Engineer: The target is an FHA domain-containing protein from Corynebacterium.

Target sequence: MRADVLNVNESQLASAQERILLEHSIDSGSRRFWVRGTATTGETLHVGQQGVSISHMQAKCMGREYTLDRPNPFRRERRIYDASGNEIIRTRPTFKGVLEITDMRPQQVPDVDAAFLTYCCALVDAPKRRRI

Starting minibinder: MSKKMKEILQAFLKQYKSFKKKGNTRMMKIFLIVFKLILKTEFGLSDEEVEKVVKIMEKEVEKEQ

This is the structural model for those sequences.
């Protein structure tokens, strides 16, 4: 399992950078997909399967709840909804394996949430050519 | 740089330039953050190596005039 740091606060007007230690299940031996983030404040972010498949996943980002759903079983398009049911992010992997973001409503989502959720989509929906 | 990483970089640049043309600076920021993470987690790049890749990418974006 590999730990990395997410840095989402790079604004010149904000002197502090928010750093998040990331962990995930890929190549860990786990049968289930998950991603976990821990901020320096101790606050956490998490994505995991809502059931037995990756088609329906749930997330909590520092208390804010989301779902990450694949509505079409023939496509890897994923739609991310906030707790009120608003679609905030839509992603689709390209044939080259890079994630395409086709819709985003940034004013309703903190940057740290958007970055974490998008990262999770890149991990779960990308081709099986991942490396450790 | 591997062939796989070159392909990912090219696909990323295409979408990043699209956000720039639309003036969507928030998406440029978020997309760059996620790309840096992918470089570190999938390709094992150090922070210094990531910085070099980002500089190359920024020069490629600036050539679009």
């Amino acid at each position: 399992m590999r730990a990395d740091v997410l840095n989402v606060n790079e604004s010149q007007l904000a002197s502090a950078q928010e750093r998040i230690l990331l962990e995930h299940s890929i190549d860990s031996g786990s049968r289930r997909f998950w991603v976990r983030g821990t901020a320096t404040t101790g606050e956490t972010l998490h994505v995991g399967q809502q059931g037995v498949s990756i088609s329906h996943m749930q997330a909590k980002c520092m208390g804010r709840e989301y779902t990450l759903d694949r509505p079409n079983p023939f496509r890897r398009e994923r739609r991310i909804y906030d707790a009120s049911g608003n679609e905030i992010i839509r992603t689709r992997p390209t044939f080259k394996g890079v994630l395409e973001i086709t819709d985003m409503r940034p004013q309703q989502v903190p940057d740290v949430d958007a970055a974490f959720l998008t990262y999770c989509c890149a991990l779960v929906d990308a081709p099986k050519r991942r490396r450790i | 740089m591997s062939k796989k990483m070159k392909e990912i970089l090219q696909a990323f640049l295409k979408q990043y330039k699209s956000f720039k043309k639309k003036g969507n600076t928030r998406m440029m920021k978020i997309f760059l953050i996620v790309f840096k993470l992918i470089l570190k987690t999938e390709f094992g790049l150090s922070d210094e190596e990531v910085e070099k890749v980002v500089k190359i990418m920024e020069k490629e974006v600036e050539k679009e005039q």

Analyst: All structures and outcomes here are model predictions, untested by experiment.

Engineer: The first candidate edits the binder with Gln15→Leu and Arg26→Met. What happens?

Analyst: It is far less likely to bind, by the model. Gln15 hydrogen-bonds to the target backbone at Leu99 and Ile101, while Arg26 bonds to the backbone at Pro106 and Val109 and pairs with Asp111. Neither greasy replacement can do that, and no reliable bound arrangement emerges. The starting design remains the reference.

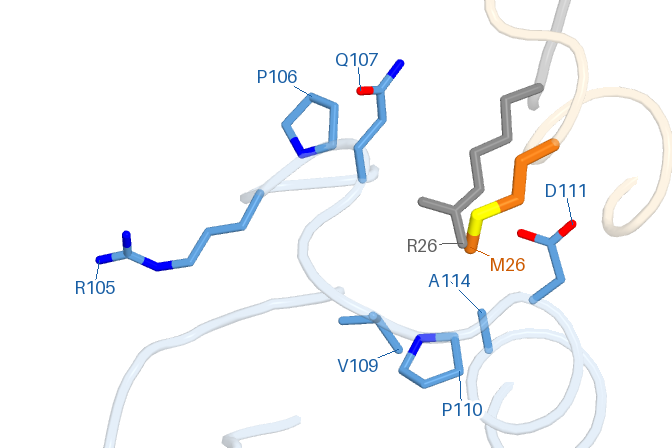
Arg26→Met near target Pro106, Val109 and Asp111, with the old side chain gray, the new one orange and target residues blue. Dashes in these pictures mark polar contacts in a single prediction; the description keeps to bonds found in a majority of the models.

Engineer: What about Ile8→Phe, Ile38→Leu and Glu62→Ala?

Analyst: Together they are predicted to improve binding greatly, and become the reference. In the binder's first helix, Phe8 keeps the contact with target Val98 and adds Gly97. In the second, Leu38 keeps target Tyr119 and adds Ala122. Position 62, in the third, has no lasting contact either way. Fuller nonpolar packing is a plausible cause.

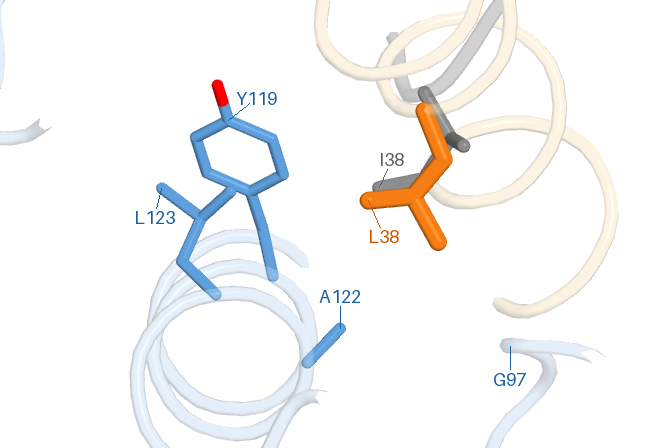
Ile38→Leu beside target Tyr119, Ala122 and Leu123.

Engineer: From there, Phe8→Leu, Lys29→Glu and Ile33→Phe?

Analyst: That ranks far worse. Lys29 forms a salt bridge with target Asp111, whereas Glu29 puts negative charge beside negative charge. Leu8 loses target Gly97, and Phe33 meets target Leu13 instead of Val8. The binder also repositions, so repulsion may be only part of the problem.

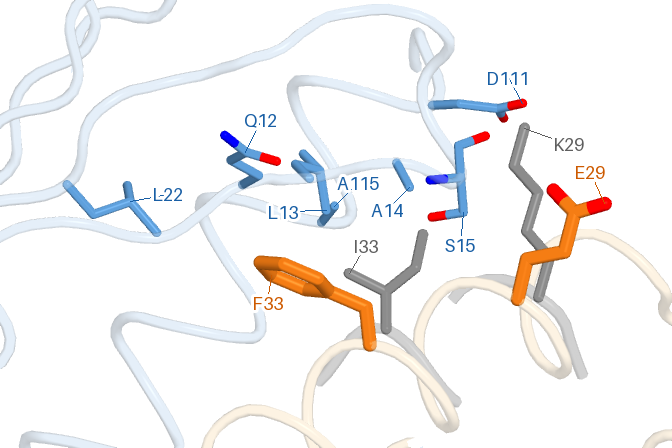
Ile33→Phe and Lys29→Glu near target Leu13 and Asp111.

Engineer: How do Phe8→Trp and Arg26→Leu fare?

Analyst: They are computed to be strongly unfavorable. In this reference, Arg26 bridges to target Asp103 as well as Asp111, besides its backbone bonds. Leu26 only grazes target Gln107 and Asp111, leaving those acids without its charge. Trp8, despite its larger ring, retains only target Val98.

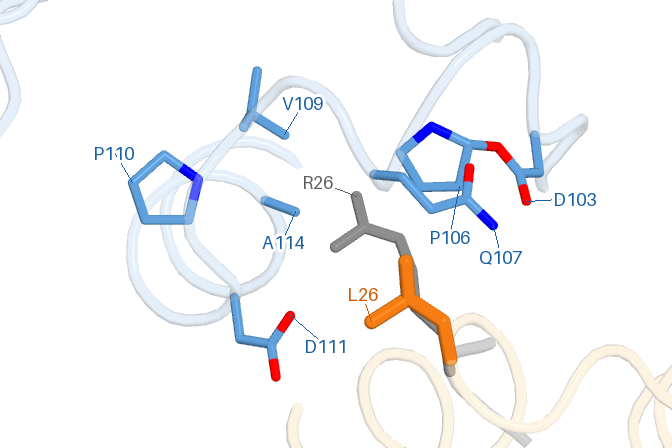
Arg26→Leu among target Asp103, Pro106, Gln107 and Asp111.

Engineer: Suppose we take Phe8→Ile and Leu38→Ile.

Analyst: Predicted binding diminishes sharply. Ile8 loses target Gly97, though Ile38 still reaches target Tyr119 and Ala122, and binder Thr41 leaves target Leu123. This restores both original isoleucines while keeping Ala62, suggesting that the earlier gain depends on Phe8, Leu38 or both.

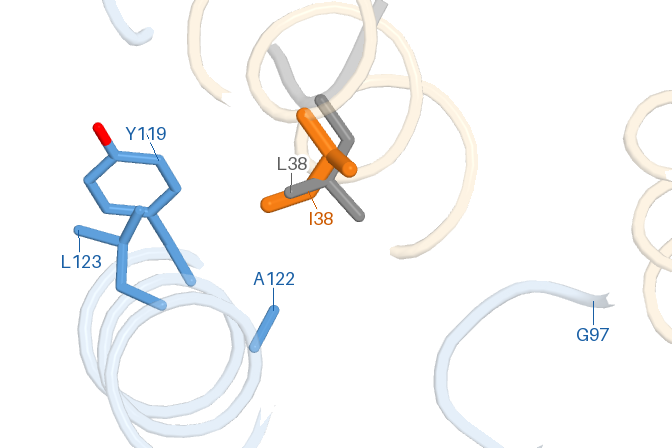
Leu38→Ile next to target Tyr119, Ala122 and Leu123.

Engineer: And Lys29→Arg, Thr41→Ser and Ala62→Lys?

Analyst: The candidate ranks worse. Arg29 preserves the salt bridge to target Asp111, and position 62 still has no stable contact. The visible loss is at Thr41, which hydrogen-bonds to target Tyr119 and rests against Leu123. Serine, lacking the methyl group, only brushes Leu123; the methyl may help seat the hydroxyl.

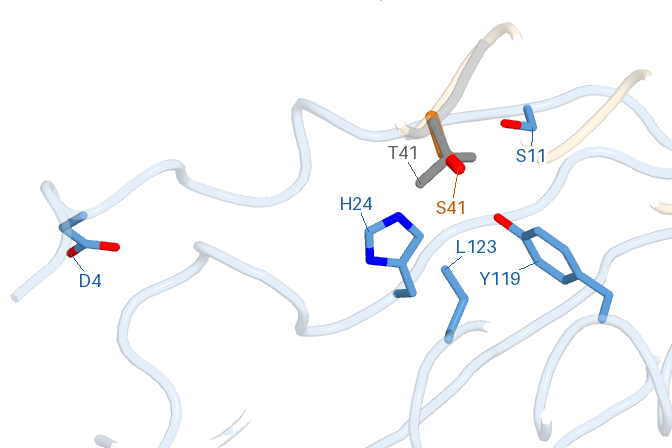
Thr41→Ser near target Asp4, Tyr119 and Leu123.

Engineer: What follows from Phe12→Leu with Arg26→Glu?

Analyst: The pair is predicted to impair binding severely. Leu12 sits more firmly against target Val98 than Phe12 does. However, Glu26 keeps only the contact with target Pro106 and brings a like charge close to Asp111. Reversing the charge in this acidic patch probably outweighs any added packing.

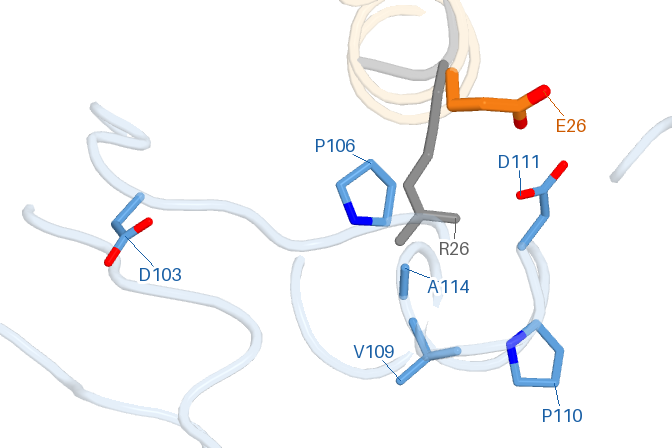
Arg26→Glu facing target Asp103, Pro106 and Asp111.

Engineer: Next is Lys29→Arg, Phe31→Gln and Thr41→Ser.

Analyst: By the model, it is much less likely to bind. Phe31 covers target Val98 and Ile101, a nonpolar surface that polar Gln31 hardly engages. Arg29 keeps its salt bridge, while Ser41 loses target Tyr119 and Leu123. The earlier candidate with Arg29 and Ser41 falls less far, which hints that the ring at 31 matters.

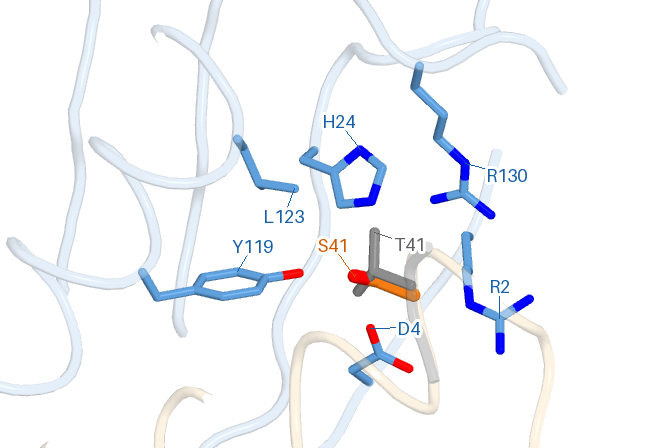
Thr41→Ser with target Arg2, Asp4, Tyr119 and Leu123.

Engineer: How about Phe8→Leu, Ile33→Thr and Leu38→Ile?

Analyst: The combination ranks much worse. Leu8 and Ile38 keep their predecessors' target partners here, but smaller, more polar Thr33 gives up target Val8 and only skims Leu13 and Ala14. Binder Thr41 also loses target Tyr119 and Leu123. Several small changes in shape may add up to a looser fit.

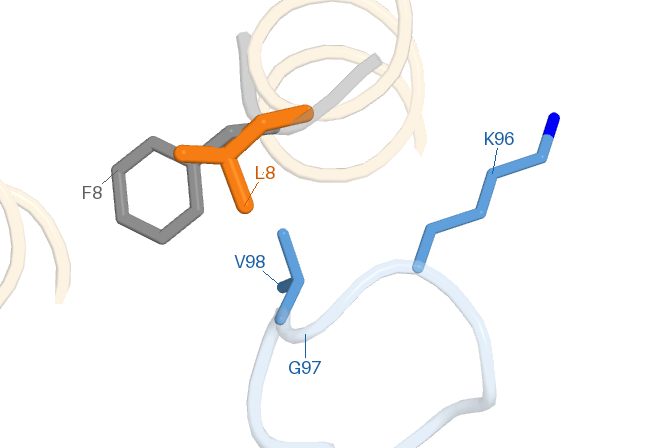
Phe8→Leu beside target Lys96, Gly97 and Val98.

Engineer: What do Phe12→Tyr and Arg26→Asp do?

Analyst: They are computed to be very unfavorable. Tyr12 settles against target Val98 and gains a hydrogen bond to the Leu99 backbone. Short, acidic Asp26 touches target Pro106 but loses arginine's salt bridges and backbone bonds. The binder sits differently too, and the new bond apparently cannot compensate.

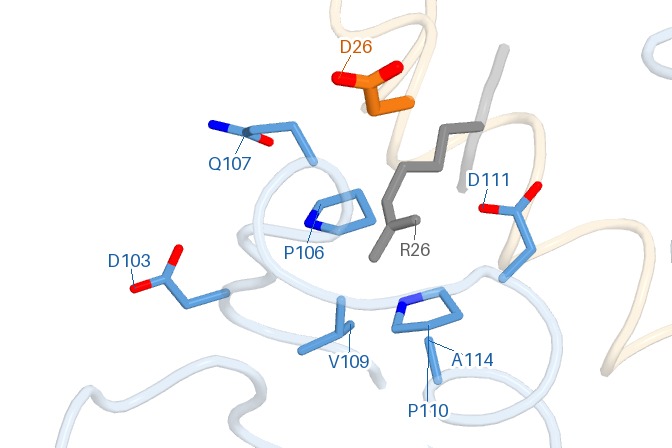
Arg26→Asp near target Asp103, Pro106, Val109 and Asp111.

Engineer: Now Glu7→His, Phe31→Met and Leu37→Phe?

Analyst: Binding is predicted to suffer badly. Leu37 fits among target Leu6, Leu22 and Tyr119, whereas Phe37 keeps only Tyr119, perhaps because a rigid ring suits that space poorly. Met31 just grazes target Ile101, and position 7 stays marginal. The binder moves, taking its Leu38 away from target Tyr119 and Ala122.

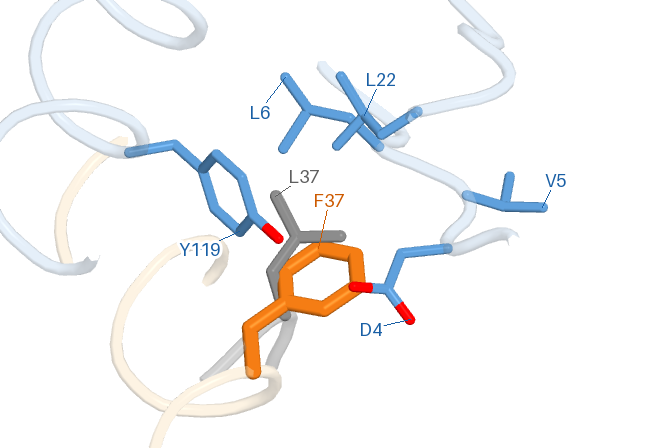
Leu37→Phe among target Leu6, Leu22 and Tyr119.

Engineer: What if we combine Ile33→Thr and Thr41→Ala?

Analyst: That is less likely to bind, by the model. Thr33 trades contact with target Val8 for glancing ones nearby. Ala41 makes a backbone hydrogen bond to target Arg2, but has no hydroxyl for Tyr119 and loses Leu123. Both edits trim side chains that probably help seat the second helix.

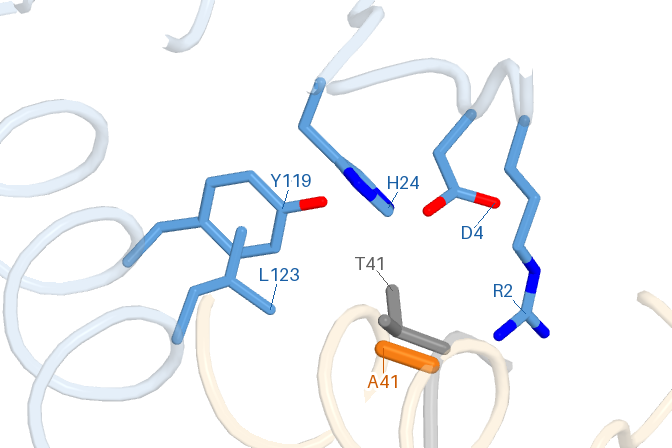
Thr41→Ala near target Arg2, Tyr119 and Leu123.

Engineer: And Phe8→Tyr, Met27→Tyr and Lys29→Trp?

Analyst: The set ranks far below the reference. Tyr8 keeps target Gly97 and Val98, and Tyr27 adds target Ile89 to methionine's contacts with Ile101 and Asp103. Trp29 lies against target Asn9, giving up the Asp111 salt bridge. Extra aromatic surface seems a poor exchange for that charge pair, though these edits aren't separated.

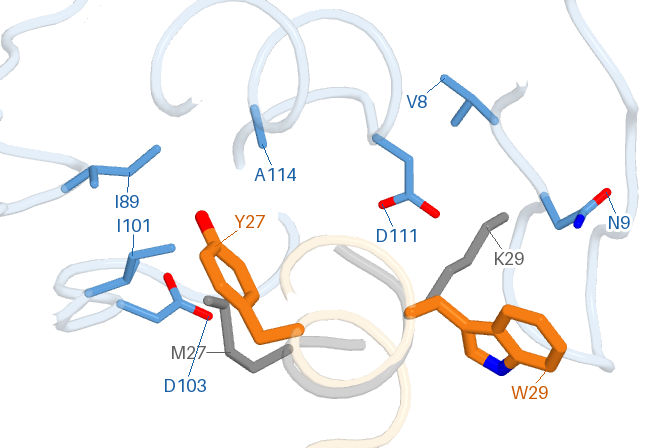
Lys29→Trp and Met27→Tyr around target Asn9, Ile89, Ile101 and Asp111.

Engineer: How does Arg26→Ala with Thr41→Ser come out?

Analyst: It is predicted to diminish binding greatly. Ala26 makes only faint contact with target Pro106, and Ser41 with target Tyr119 and Leu123. Alanine brings neither repulsion nor bulk, so simply losing arginine's polar network may be costly. That fits every replacement at 26, although each comes with another edit.

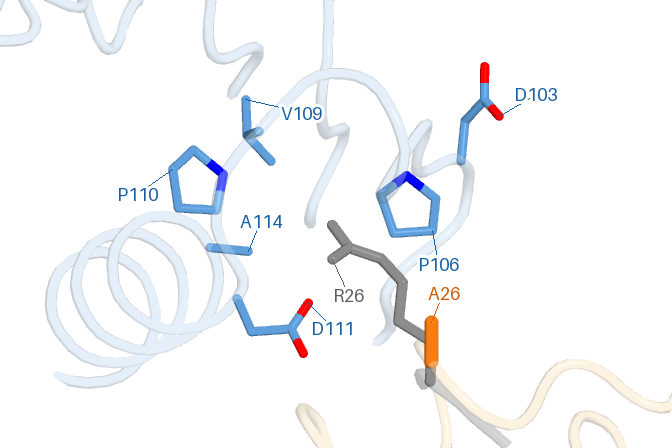
Arg26→Ala beside target Asp103, Pro106 and Asp111.

Engineer: Consider Glu7→Tyr, Lys29→Ile and Ile30→Phe.

Analyst: These are computed to be highly unfavorable. Tyr7 gains contact with target Lys96, and Phe30 adds target Asp111 to Ala114 and Ala115. But Ile29 leaves its predecessor's salt bridge unmade and lies against target Glu10. Asp111 thus swaps a positive partner for a nonpolar ring, probably a poor trade, and binder Leu37 loses target Leu22.

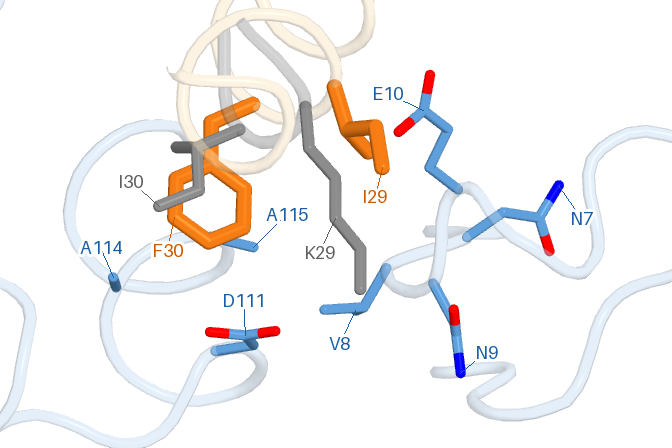
Ile30→Phe and Lys29→Ile near target Glu10, Asp111, Ala114 and Ala115.

Engineer: What about Phe8→Glu and Glu42→Gln?

Analyst: The model makes binding far less likely. Glu8 still meets target Gly97 and Val98, even bonding to the Val98 backbone, but places a charge on a nonpolar surface. Neutral Gln42 loses glutamate's salt bridge with target Arg129, and binder Leu38 and Thr41 lose their interactions with target Tyr119. Either edit could be responsible.

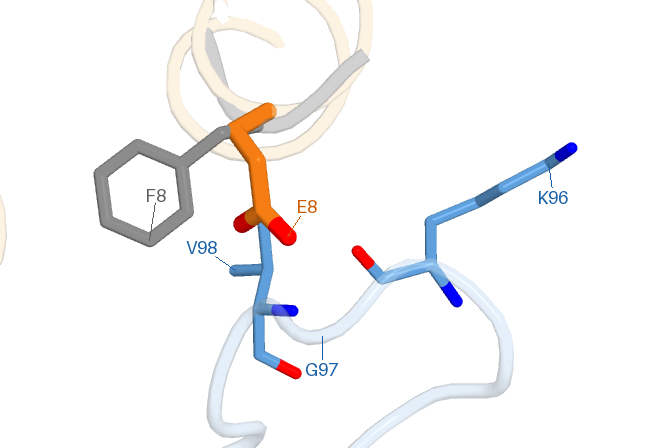
Phe8→Glu against target Lys96, Gly97 and Val98.

Engineer: And Lys4→Glu with Phe19→Tyr?

Analyst: They are predicted to boost binding, and both carry forward into the new reference. Phe19, in the first helix, only brushes target Ile101; tyrosine adds a hydroxyl suited to an exposed strand edge and hydrogen-bonds to the Ile101 backbone. Binder Gln15 meanwhile loses its bond to target Leu99. Position 4 has no persistent contact, so Tyr19 is the likelier explanation, though it isn't isolated.

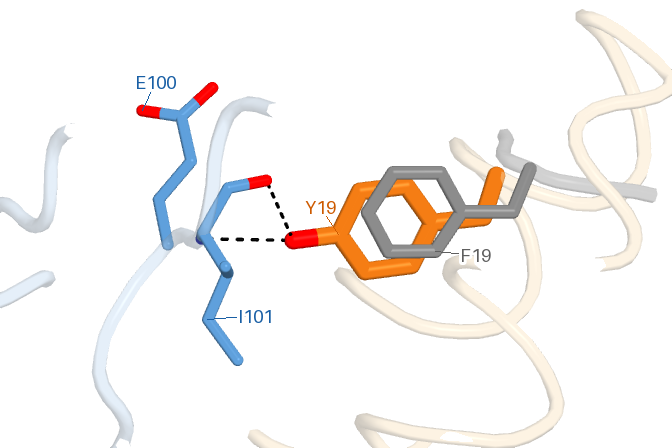
Phe19→Tyr beside target Glu100 and Ile101.

Engineer: On that reference, Lys29→Arg, Ile33→Thr and Thr41→Ala?

Analyst: The result ranks worse. Arg29 keeps the salt bridge to target Asp111 but lacks lysine's bond to the Asn9 backbone. Thr33 only skims target Val8. Thr41 here hydrogen-bonds to target Asp4 and Tyr119 and touches Leu123, all of which Ala41 exchanges for a backbone bond to Arg2.

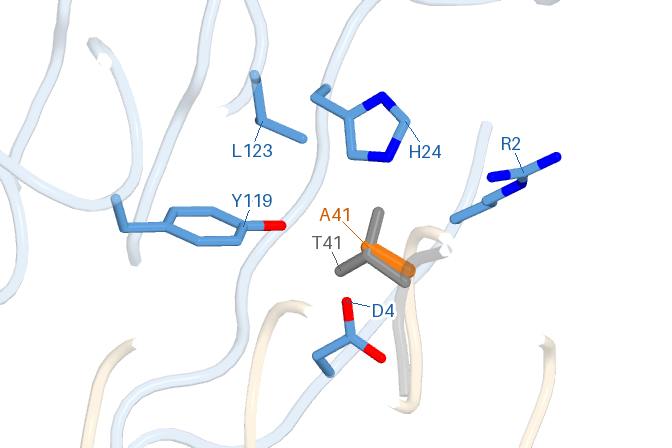
Thr41→Ala among target Arg2, Asp4, Tyr119 and Leu123.

Engineer: What about just Ile33→Thr and Thr41→Ala?

Analyst: This too is predicted to impair binding. Thr33 loses target Val8, and Ala41 again trades threonine's contacts for target Arg2. With Lys29 intact, the decline evidently doesn't require Arg29, but positions 33 and 41 remain unseparated.

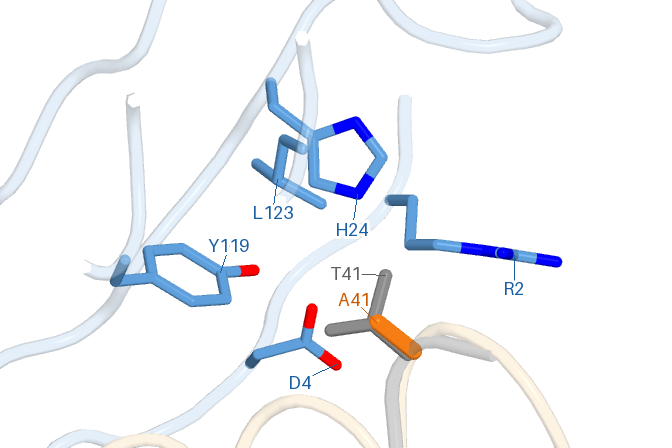
Thr41→Ala with target Arg2, Asp4, His24, Tyr119 and Leu123.

Engineer: Which design is best overall?

Analyst: The one carrying Lys4→Glu, Ile8→Phe, Phe19→Tyr, Ile38→Leu and Glu62→Ala. It ranks far better than the start, with a confidently predicted interface.

Final sequence: MSKEMKEFLQAFLKQYKSYKKKGNTRMMKIFLIVFKLLLKTEFGLSDEEVEKVVKIMEKEVAKEQ

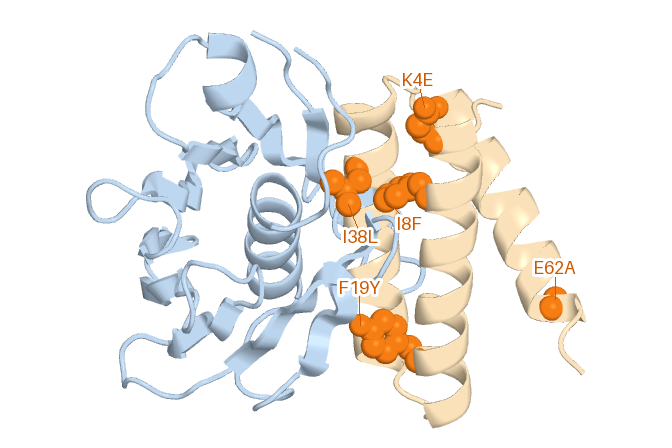
The whole final complex, with the target pale blue, the binder pale orange and side chains that differ from the start as orange spheres.

Engineer: So what does this target want from a binder?

Analyst: The predictions favor positive charge facing target Asp103 and Asp111. Binder Arg26 reaches both acids and the neighboring backbone, with Lys29 supporting it at Asp111.

They also favor well-fitted nonpolar side chains: binder Phe8 and Phe31 over target Val98, Met27 at Ile101, Ile33 at Val8, and Ile30, Val34, Leu37 and Leu38 along the target helix from Ala114 to Ala122. Hydroxyls suit binder position 19, where tyrosine reaches the target's Ile101 backbone, and position 41, where threonine bonds to target Asp4 and Tyr119 while touching Leu123.

Since the edits come in groups, individual preferences are inferences. With that limit, the predictions argue against acidic or neutral residues at binder positions 26 and 29, replacing the phenylalanines at 8 and 31, adding bulky rings at 30, 33 or 37, and trimming Ile33 or Thr41.